The target is a NIPSNAP family protein from Rhodobacterales.

Target sequence: MLTCIIQYQIAHHKRAQFQTYARMWGEAIPRNGAELRGYFAPHEGSATLGYGIYDIPSLAEYEAYRARLAQDPLARAAFDLARDEQLLIREDRTFLHRIDRA

Starting binder sequence: MSKDKLTKSMKKAYRELLKIIDENEDELGEESFYNKVFLDLLVKIFEIYRENKDNEKVKKIKKAMKEVLFASDVDERIKKLEELLDAMKEVIKN

Predicted starting complex, target first:
Amino acid sequence: MLTCIIQYQIAHHKRAQFQTYARMWGEAIPRNGAELRGYFAPHEGSATLGYGIYDIPSLAEYEAYRARLAQDPLARAAFDLARDEQLLIREDRTFLHRIDRA
Amino acid sequence: MSKDKLTKSMKKAYRELLKIIDENEDELGEESFYNKVFLDLLVKIFEIYRENKDNEKVKKIKKAMKEVLFASDVDERIKKLEELLDAMKEVIKN
């Protein structure tokens, strides 16, 4: 099981657009087979730092997931919205494995 | 014909939007409305746009849909929904 953490730097004055973007992913991620842990917008500290976090079984499943996203009209709409609104300055993905507790 | 396909697709989307609004009148101010009930309509409109990128009426519809999504409060969102319906009717009437 892997956890994907997406760190976003949101463009100034694009918080409403980011909220819409996050809601679209809130539907698209689970229906394409990843387990959404949540989307998180700035509250205190950084005004532009946001996160999207989901679990996926493996990098092989991540590749298959990306192929399914490419065919999902909602995911396509989310990509179009980000481009149209120029809402993201930066987007970084990190894939982490869980350290099991005893 | 491409124009006939556009008119049929938009008429279906328009009727679906009217049904959604009628069935969810008390929820038009709630974010859950837009996340669950509205998403399928949103996708349909964006797909129509992708097949009709050069059509100015379809461009207006895409812009109106984004304004519904970006509205800052319930009163503005309802007003933007009305504008979206009007823009869709312009495609259907032609």

Every structure and every effect on binding described here comes from computation, not from experiment.

The binder edit F70L gives a poorer predicted binder than the starting design, which serves as the template until a variant outranks it. F70, in helix 3, lies against target residues Q17, T20, L81 and E85, spanning two helical stretches that are far apart in sequence. With leucine, the binder can no longer be placed reliably on the target. Leucine is hydrophobic but smaller and not flat, which suggests that this site depends on shape as well as nonpolar character.

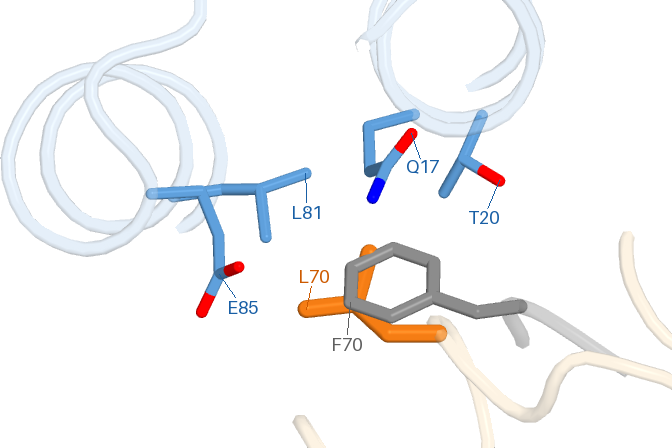
Binder edit F70L beside target Q17, T20, L81 and E85, with the old side chain in gray, the new one in orange and target residues in blue. Dashes in these pictures mark polar contacts in a single prediction; the discussion ignores those that don't recur across predictions.

With K66F, also in helix 3, predicted affinity falls. The template's lysine forms salt bridges with the adjacent target acids D84 and E85, whereas the variant has no well-defined binding mode. A phenyl ring cannot pair with carboxylates, so the loss of positive charge beside this acidic patch is the likely cause.

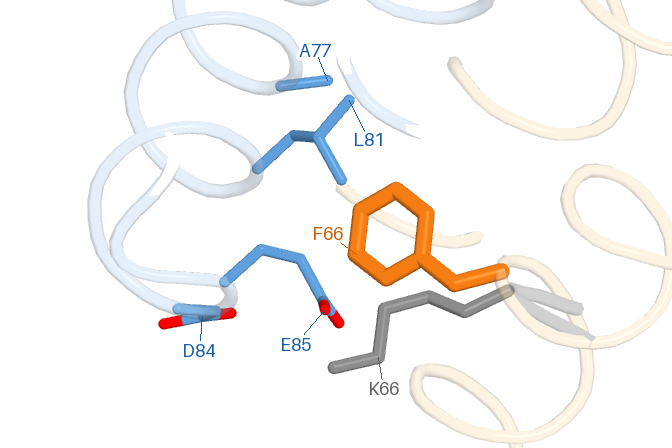
The K66F edit, with target residues A77, L81, D84 and E85.

The helix 2 variant E47Q ranks far worse than the template. E47 rests against target P73, and once it becomes glutamine the modelled complex is uncertain. The two side chains are nearly the same size, so the penalty may reflect the missing negative charge, perhaps because target R76 is nearby. The contact with proline does not by itself account for so large a loss.

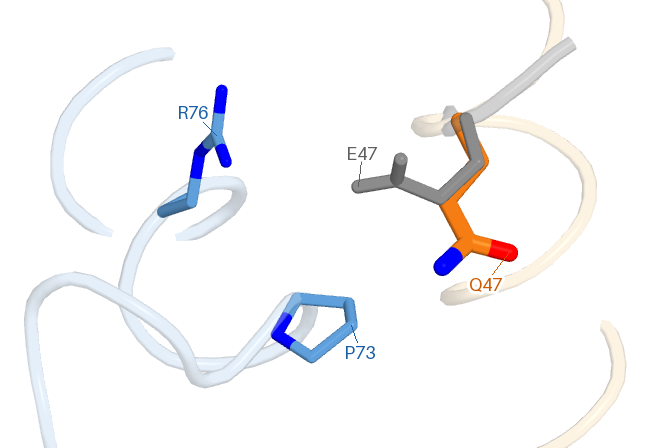
The E47Q edit, with target residues P73 and R76.

L69E, in helix 3, is predicted to be severely damaging. L69 only grazes target T20, yet the glutamate variant finds no dependable position on the target. The surroundings include target Y21, M24 and L81, and a carboxylate among these largely nonpolar side chains would probably lose water without gaining a partner. A residue with little direct contact can still be restricted in its chemistry.

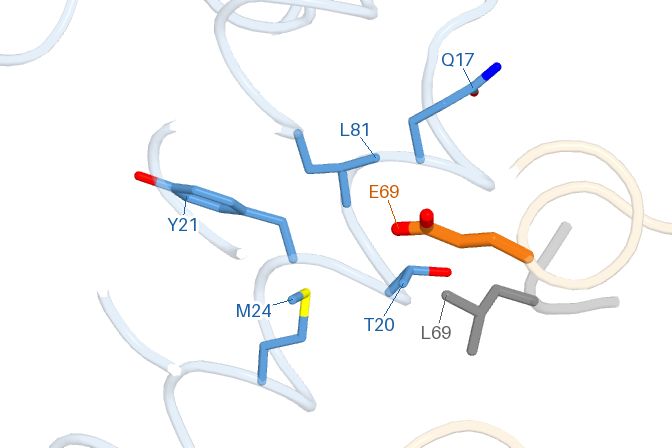
The L69E variant laid onto the template's pose, with target residues Q17, T20, Y21, M24 and L81.

F70N makes a much poorer predicted binder. The ring that covers target Q17, T20, L81 and E85 gives way to a short polar amide, and no convincing complex emerges. The loss is greater than with leucine, consistent with asparagine giving up hydrophobic character in addition to the breadth of the ring.

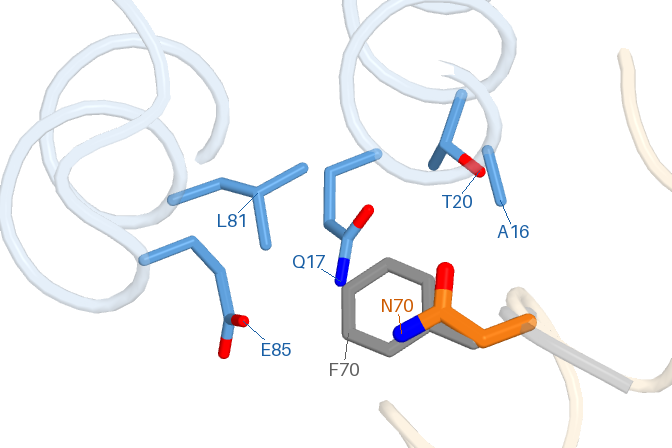
The F70N variant laid onto the template's pose, with target residues A16, Q17, T20, L81 and E85.

The helix 2 edit L42M is predicted to be deleterious. In the template, L42 makes a nonpolar contact with target M24; in the variant, the binder's placement is too uncertain for contacts to be assigned. Methionine is similarly hydrophobic but unbranched and more flexible, so the compact shape of leucine may be what suits this position.

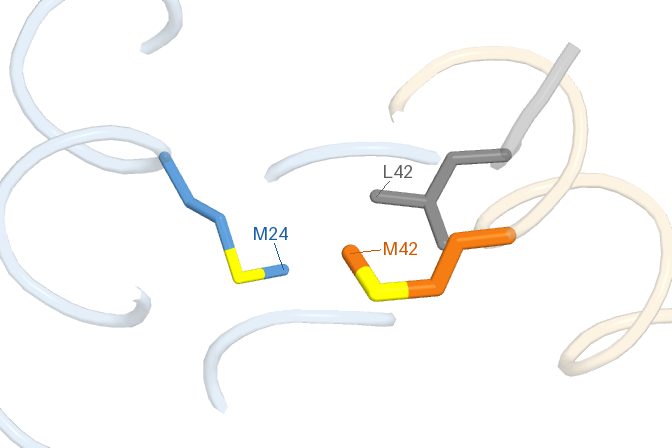
The L42M edit, with target residue M24.

Predicted affinity falls with L39V, one turn earlier in helix 2. L39 leans on target E27, and the valine variant lacks a settled orientation on the target. Valine is shorter and branches next to the backbone, so it could both fall short of the target surface and sit less comfortably in a helix.

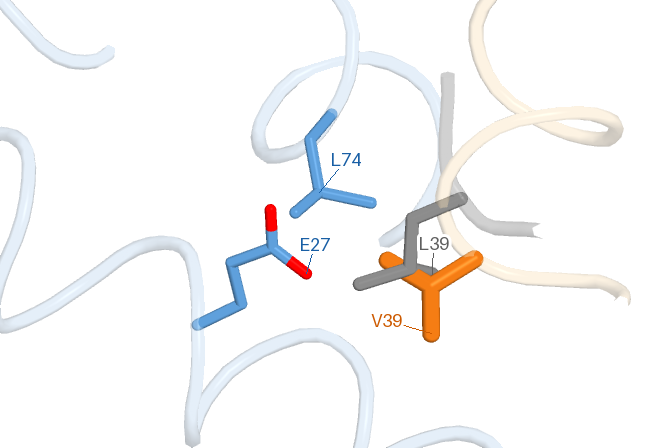
The L39V edit, with target residues E27 and L74.

F46I, in helix 2, ranks worse than the template. The ring of F46 covers target A77, whose small side chain leaves room for a large partner. With isoleucine, the arrangement of the two proteins becomes doubtful. A shorter, branched side chain plausibly cannot fill the space above the alanine as a flat ring does.

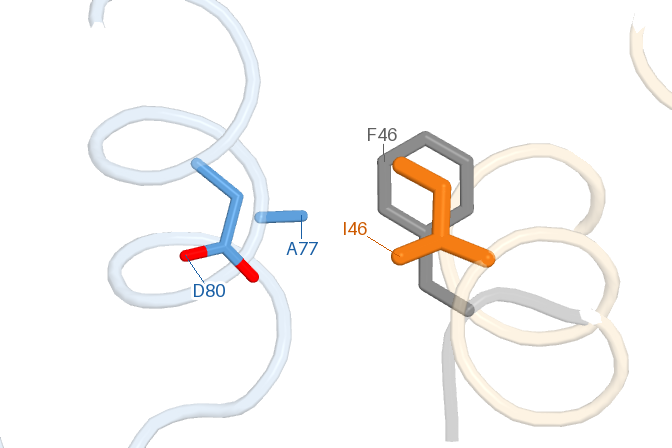
The F46I edit, with target residues A77 and D80.

The variant R50K is a poorer predicted binder. R50, in helix 2, lies against target R76 even though both are positive, and lysine yields no trustworthy model of the complex. The flat guanidinium groups of two arginines can stack, particularly near an acid such as target D80. Lysine keeps the charge but lacks the flat group, which may explain the loss.

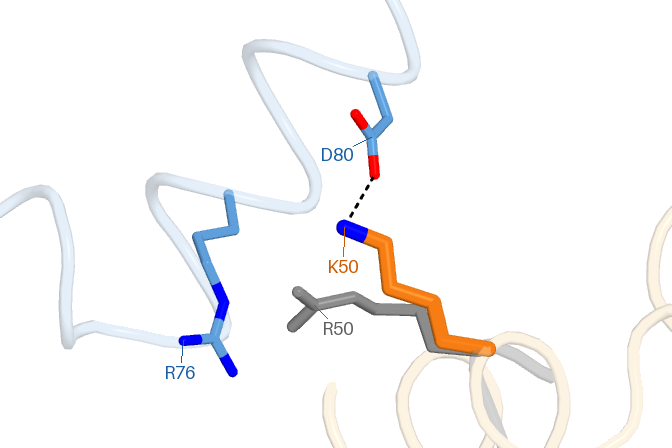
The R50K edit, with target residues R76 and D80.

The variant F46Y is a better predicted binder and becomes the template. Tyrosine preserves the contact with target A77, extends it to D80 and L81, and forms a hydrogen bond with D84. Elsewhere, binder E47 gains a salt bridge to target R76. Read alongside F46I, this suggests that the position favors an aromatic ring, and that a hydroxyl at its tip suits the acidic edge of the site.

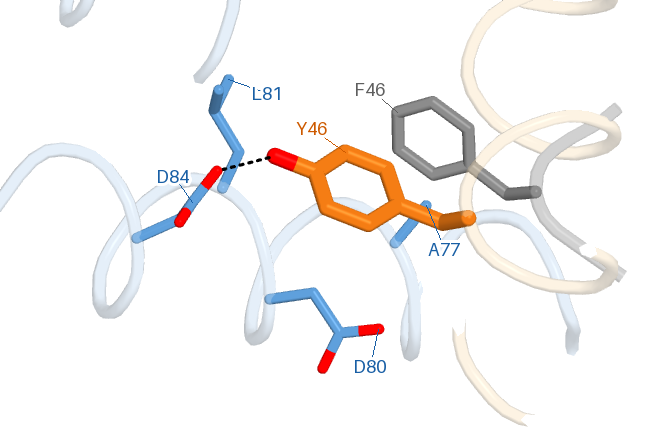
The F46Y edit, with target residues A77, D80, L81 and D84.

With K62R, in helix 3, predicted affinity falls steeply. K62 forms a salt bridge with target D84, but the arginine variant has no reliable binding mode despite carrying the same charge. In the template, that carboxylate also engages binder Y46 and K66. A bulkier group arriving from position 62 may not fit this crowded arrangement, although the uncertain structure cannot confirm it.

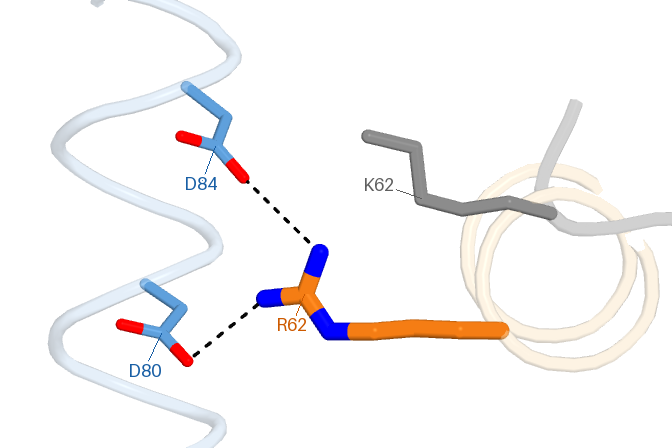
The K62R edit, with target residues D80 and D84.

K66R, one turn along the same helix, is predicted to be advantageous and joins Y46 in the template. Arginine retains the salt bridges to target D84 and E85, while its packing shifts from E85 to L81 and D84. Binder L42 loses its close contact with target M24, but the balance is favorable. The longer, flatter side chain appears to combine charge pairing with nonpolar contact, whereas phenylalanine could offer only the latter. The same substitution thus has opposite predicted effects at positions 62 and 66.

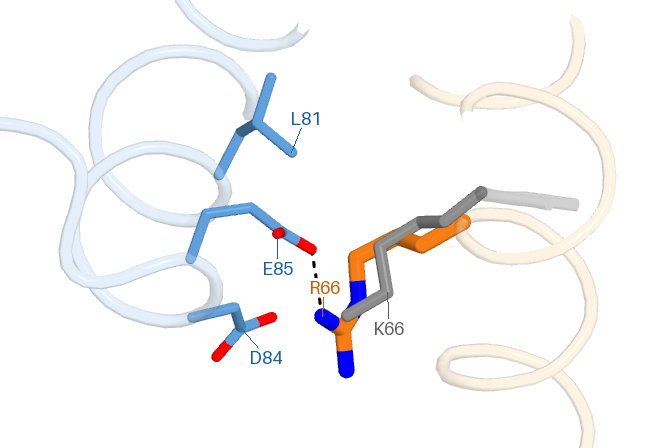
The K66R edit, with target residues L81, D84 and E85.

A variant combining D40E in helix 2, E67K in helix 3 and D75K in helix 4 ranks far worse. None of these positions holds a persistent contact with the target, before or after. Nevertheless, binder E47 loses its salt bridge to target R76, and binder R66 packs against target E85 in place of L81 and D84, while binder Y46 gains packing with D84. The effect seems indirect, and this variant alone cannot assign it to any one edit.

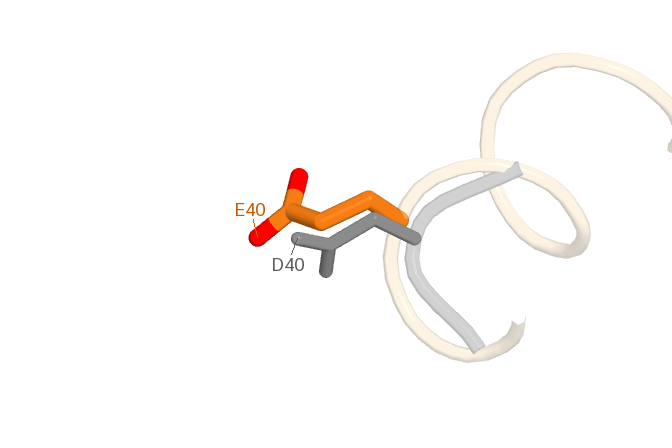
The D40E edit of the combined variant, with no target residue near enough to be drawn.

L42F is predicted to be strongly deleterious. In the present template L42 merely brushes target M24, and phenylalanine makes only a glancing contact with target L81. Meanwhile, binder R66 loses its packing with target L81 and D84 and its salt bridge to D84, and binder D40 comes near the like charge of target E27. The larger ring probably nudges the helices out of alignment. As with methionine, hydrophobicity alone does not appear enough to replace this leucine.

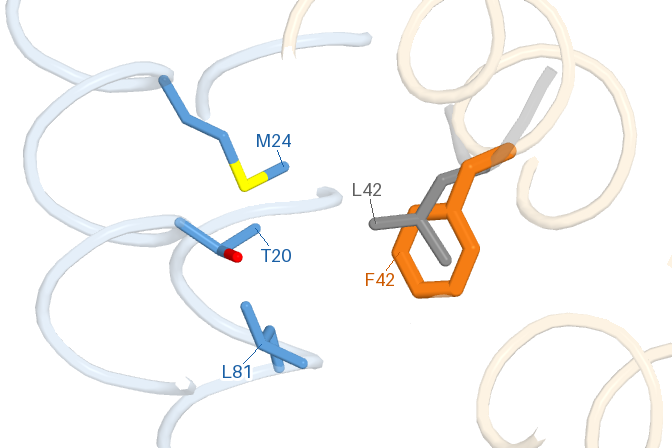
The L42F edit, with target residues T20, M24 and L81.

V43A, in helix 2, gives a much poorer predicted binder. Valine sits on a nonpolar patch formed by target P73, L74 and A77; alanine still touches P73 and L74 but no longer reaches A77. The hydrogen bond from binder Y46 to target D84 also disappears, as does the packing of binder R66 with target L81 and D84. A new salt bridge between binder D40 and target R31 does not compensate. The bulk of valine seems to help seat the rest of the interface.

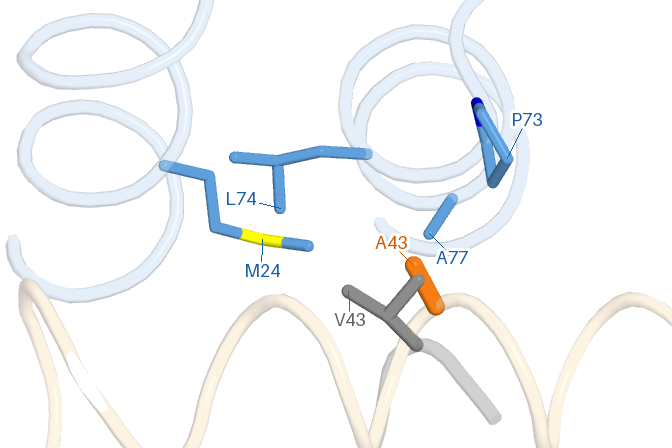
The V43A edit, with target residues M24, P73, L74 and A77.

D40E on its own ranks worse than the template. Neither acid at this position touches the target consistently. Binder L42 regains its contact with target M24, but the salt bridge from binder E47 to target R76 is lost, along with the packing of binder R66 against target L81 and D84. The same losses occur when D40E accompanies E67K and D75K, so it probably contributes to that larger penalty. How one extra methylene group causes them is unclear.

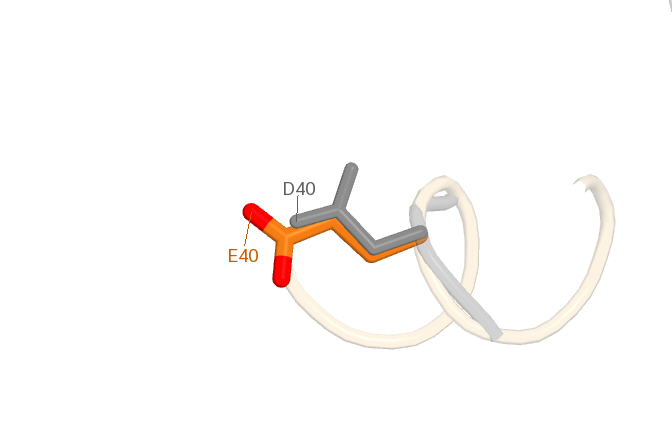
The D40E edit alone, with no target residue near enough to be drawn.

Together, E47L, R50H and F70Y are predicted to be highly damaging. In the template, E47 touches target P73 and pairs with R76; binder R50 lies against target R76 and pairs with D80; and binder F70 covers target A16, Q17, T20, L81 and E85. The variant cannot be positioned with any assurance. Leucine and a mostly neutral histidine would be expected to forfeit those salt bridges, while tyrosine adds a hydroxyl that needs room and a partner. The separate costs remain unknown.

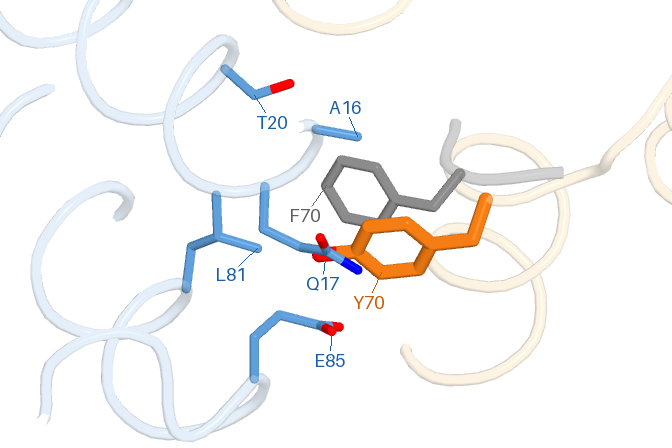
The F70Y edit, with the combined variant laid onto the template's pose beside target A16, Q17, T20, L81 and E85.

S72Q is predicted to be neutral, and the template keeps its serine. The position lies in the loop between helices 3 and 4, where neither side chain makes lasting contact with the target. Binder R66 gains some packing against target E85, with no clear effect on the ranking. Exchanging polar residues at this site apparently matters little.

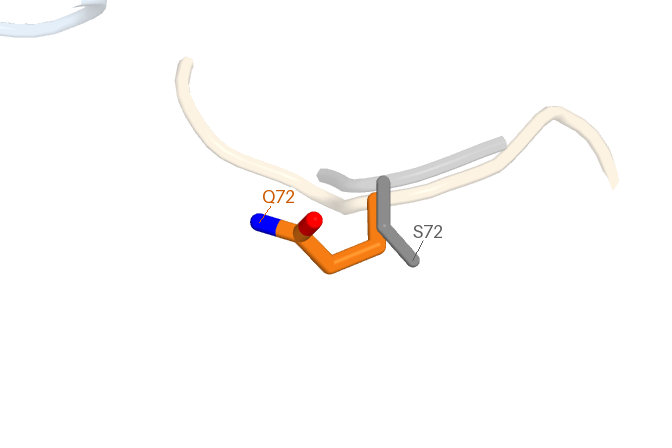
The S72Q edit, with no target residue near enough to be drawn.

With E31D in helix 2 and L84A and E90K in helix 4, predicted affinity rises, and all three edits are kept. Although binder E31 pairs with target R23 in the starting design, none of the three positions maintains a target contact in either the template or the variant. The gains lie elsewhere: binder L39 now rests against target T20, and binder R66 adds packing with target E85. A small adjustment of the binder's helices could be responsible, but the contacts reveal no mechanism and no single edit can be credited.

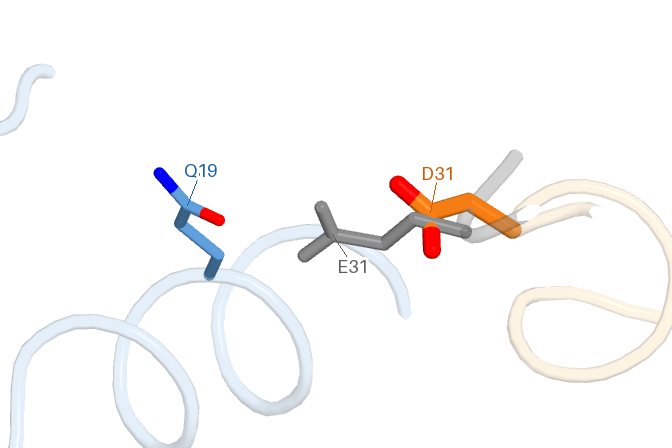
The E31D edit of the combined variant, with target residue Q19.

This variant is the best design overall. It carries E31D, F46Y, K66R, L84A and E90K, and it is a far better predicted binder than the starting design, with a confidently modelled interface.

Final binder sequence: MSKDKLTKSMKKAYRELLKIIDENEDELGEDSFYNKVFLDLLVKIYEIYRENKDNEKVKKIKKAMREVLFASDVDERIKKLEEALDAMKKVIKN

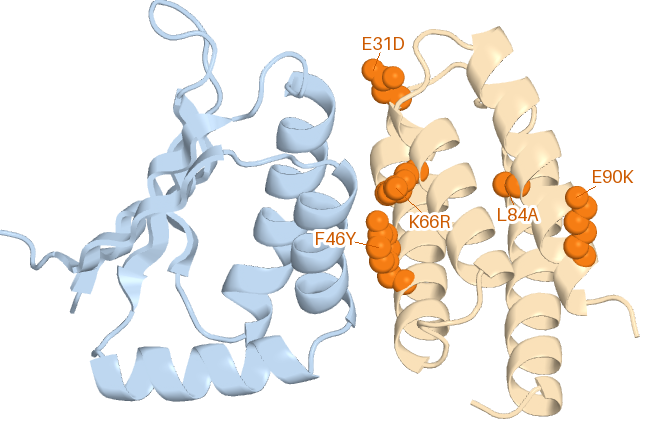
The whole final complex, with the target in pale blue, the binder in pale orange and side chains that differ from the start as orange spheres.

Against this target, the predictions favor a closely fitted nonpolar center on binder helices 2 and 3. Valine at 43 covers target P73, L74 and A77, and leucine at 39 meets target T20 and M24. Two aromatic rings extend this surface: phenylalanine at 70 spans target A16, Q17, T20, L81 and E85, and tyrosine at 46 lies over target A77, D80 and L81 while hydrogen bonding to D84.

Around that center, they favor charged side chains of particular shapes. The target's acidic D84 and E85 are best met by lysine at binder position 62 and arginine at 66, and target R76 by glutamate at 47 with arginine at 50 alongside. At the other end of the final model, binder N35 touches target R23 and binder K36 pairs with target E27, although no edit tests either position.

The predictions disfavor smaller side chains at binder positions 39, 43, 46 and 70, methionine or phenylalanine in place of L42, an acid at 69, and loss of charge at 47 or 66. They also argue against treating lysine and arginine as interchangeable, or assuming that a position without direct contact, such as binder D40, can be changed at no cost.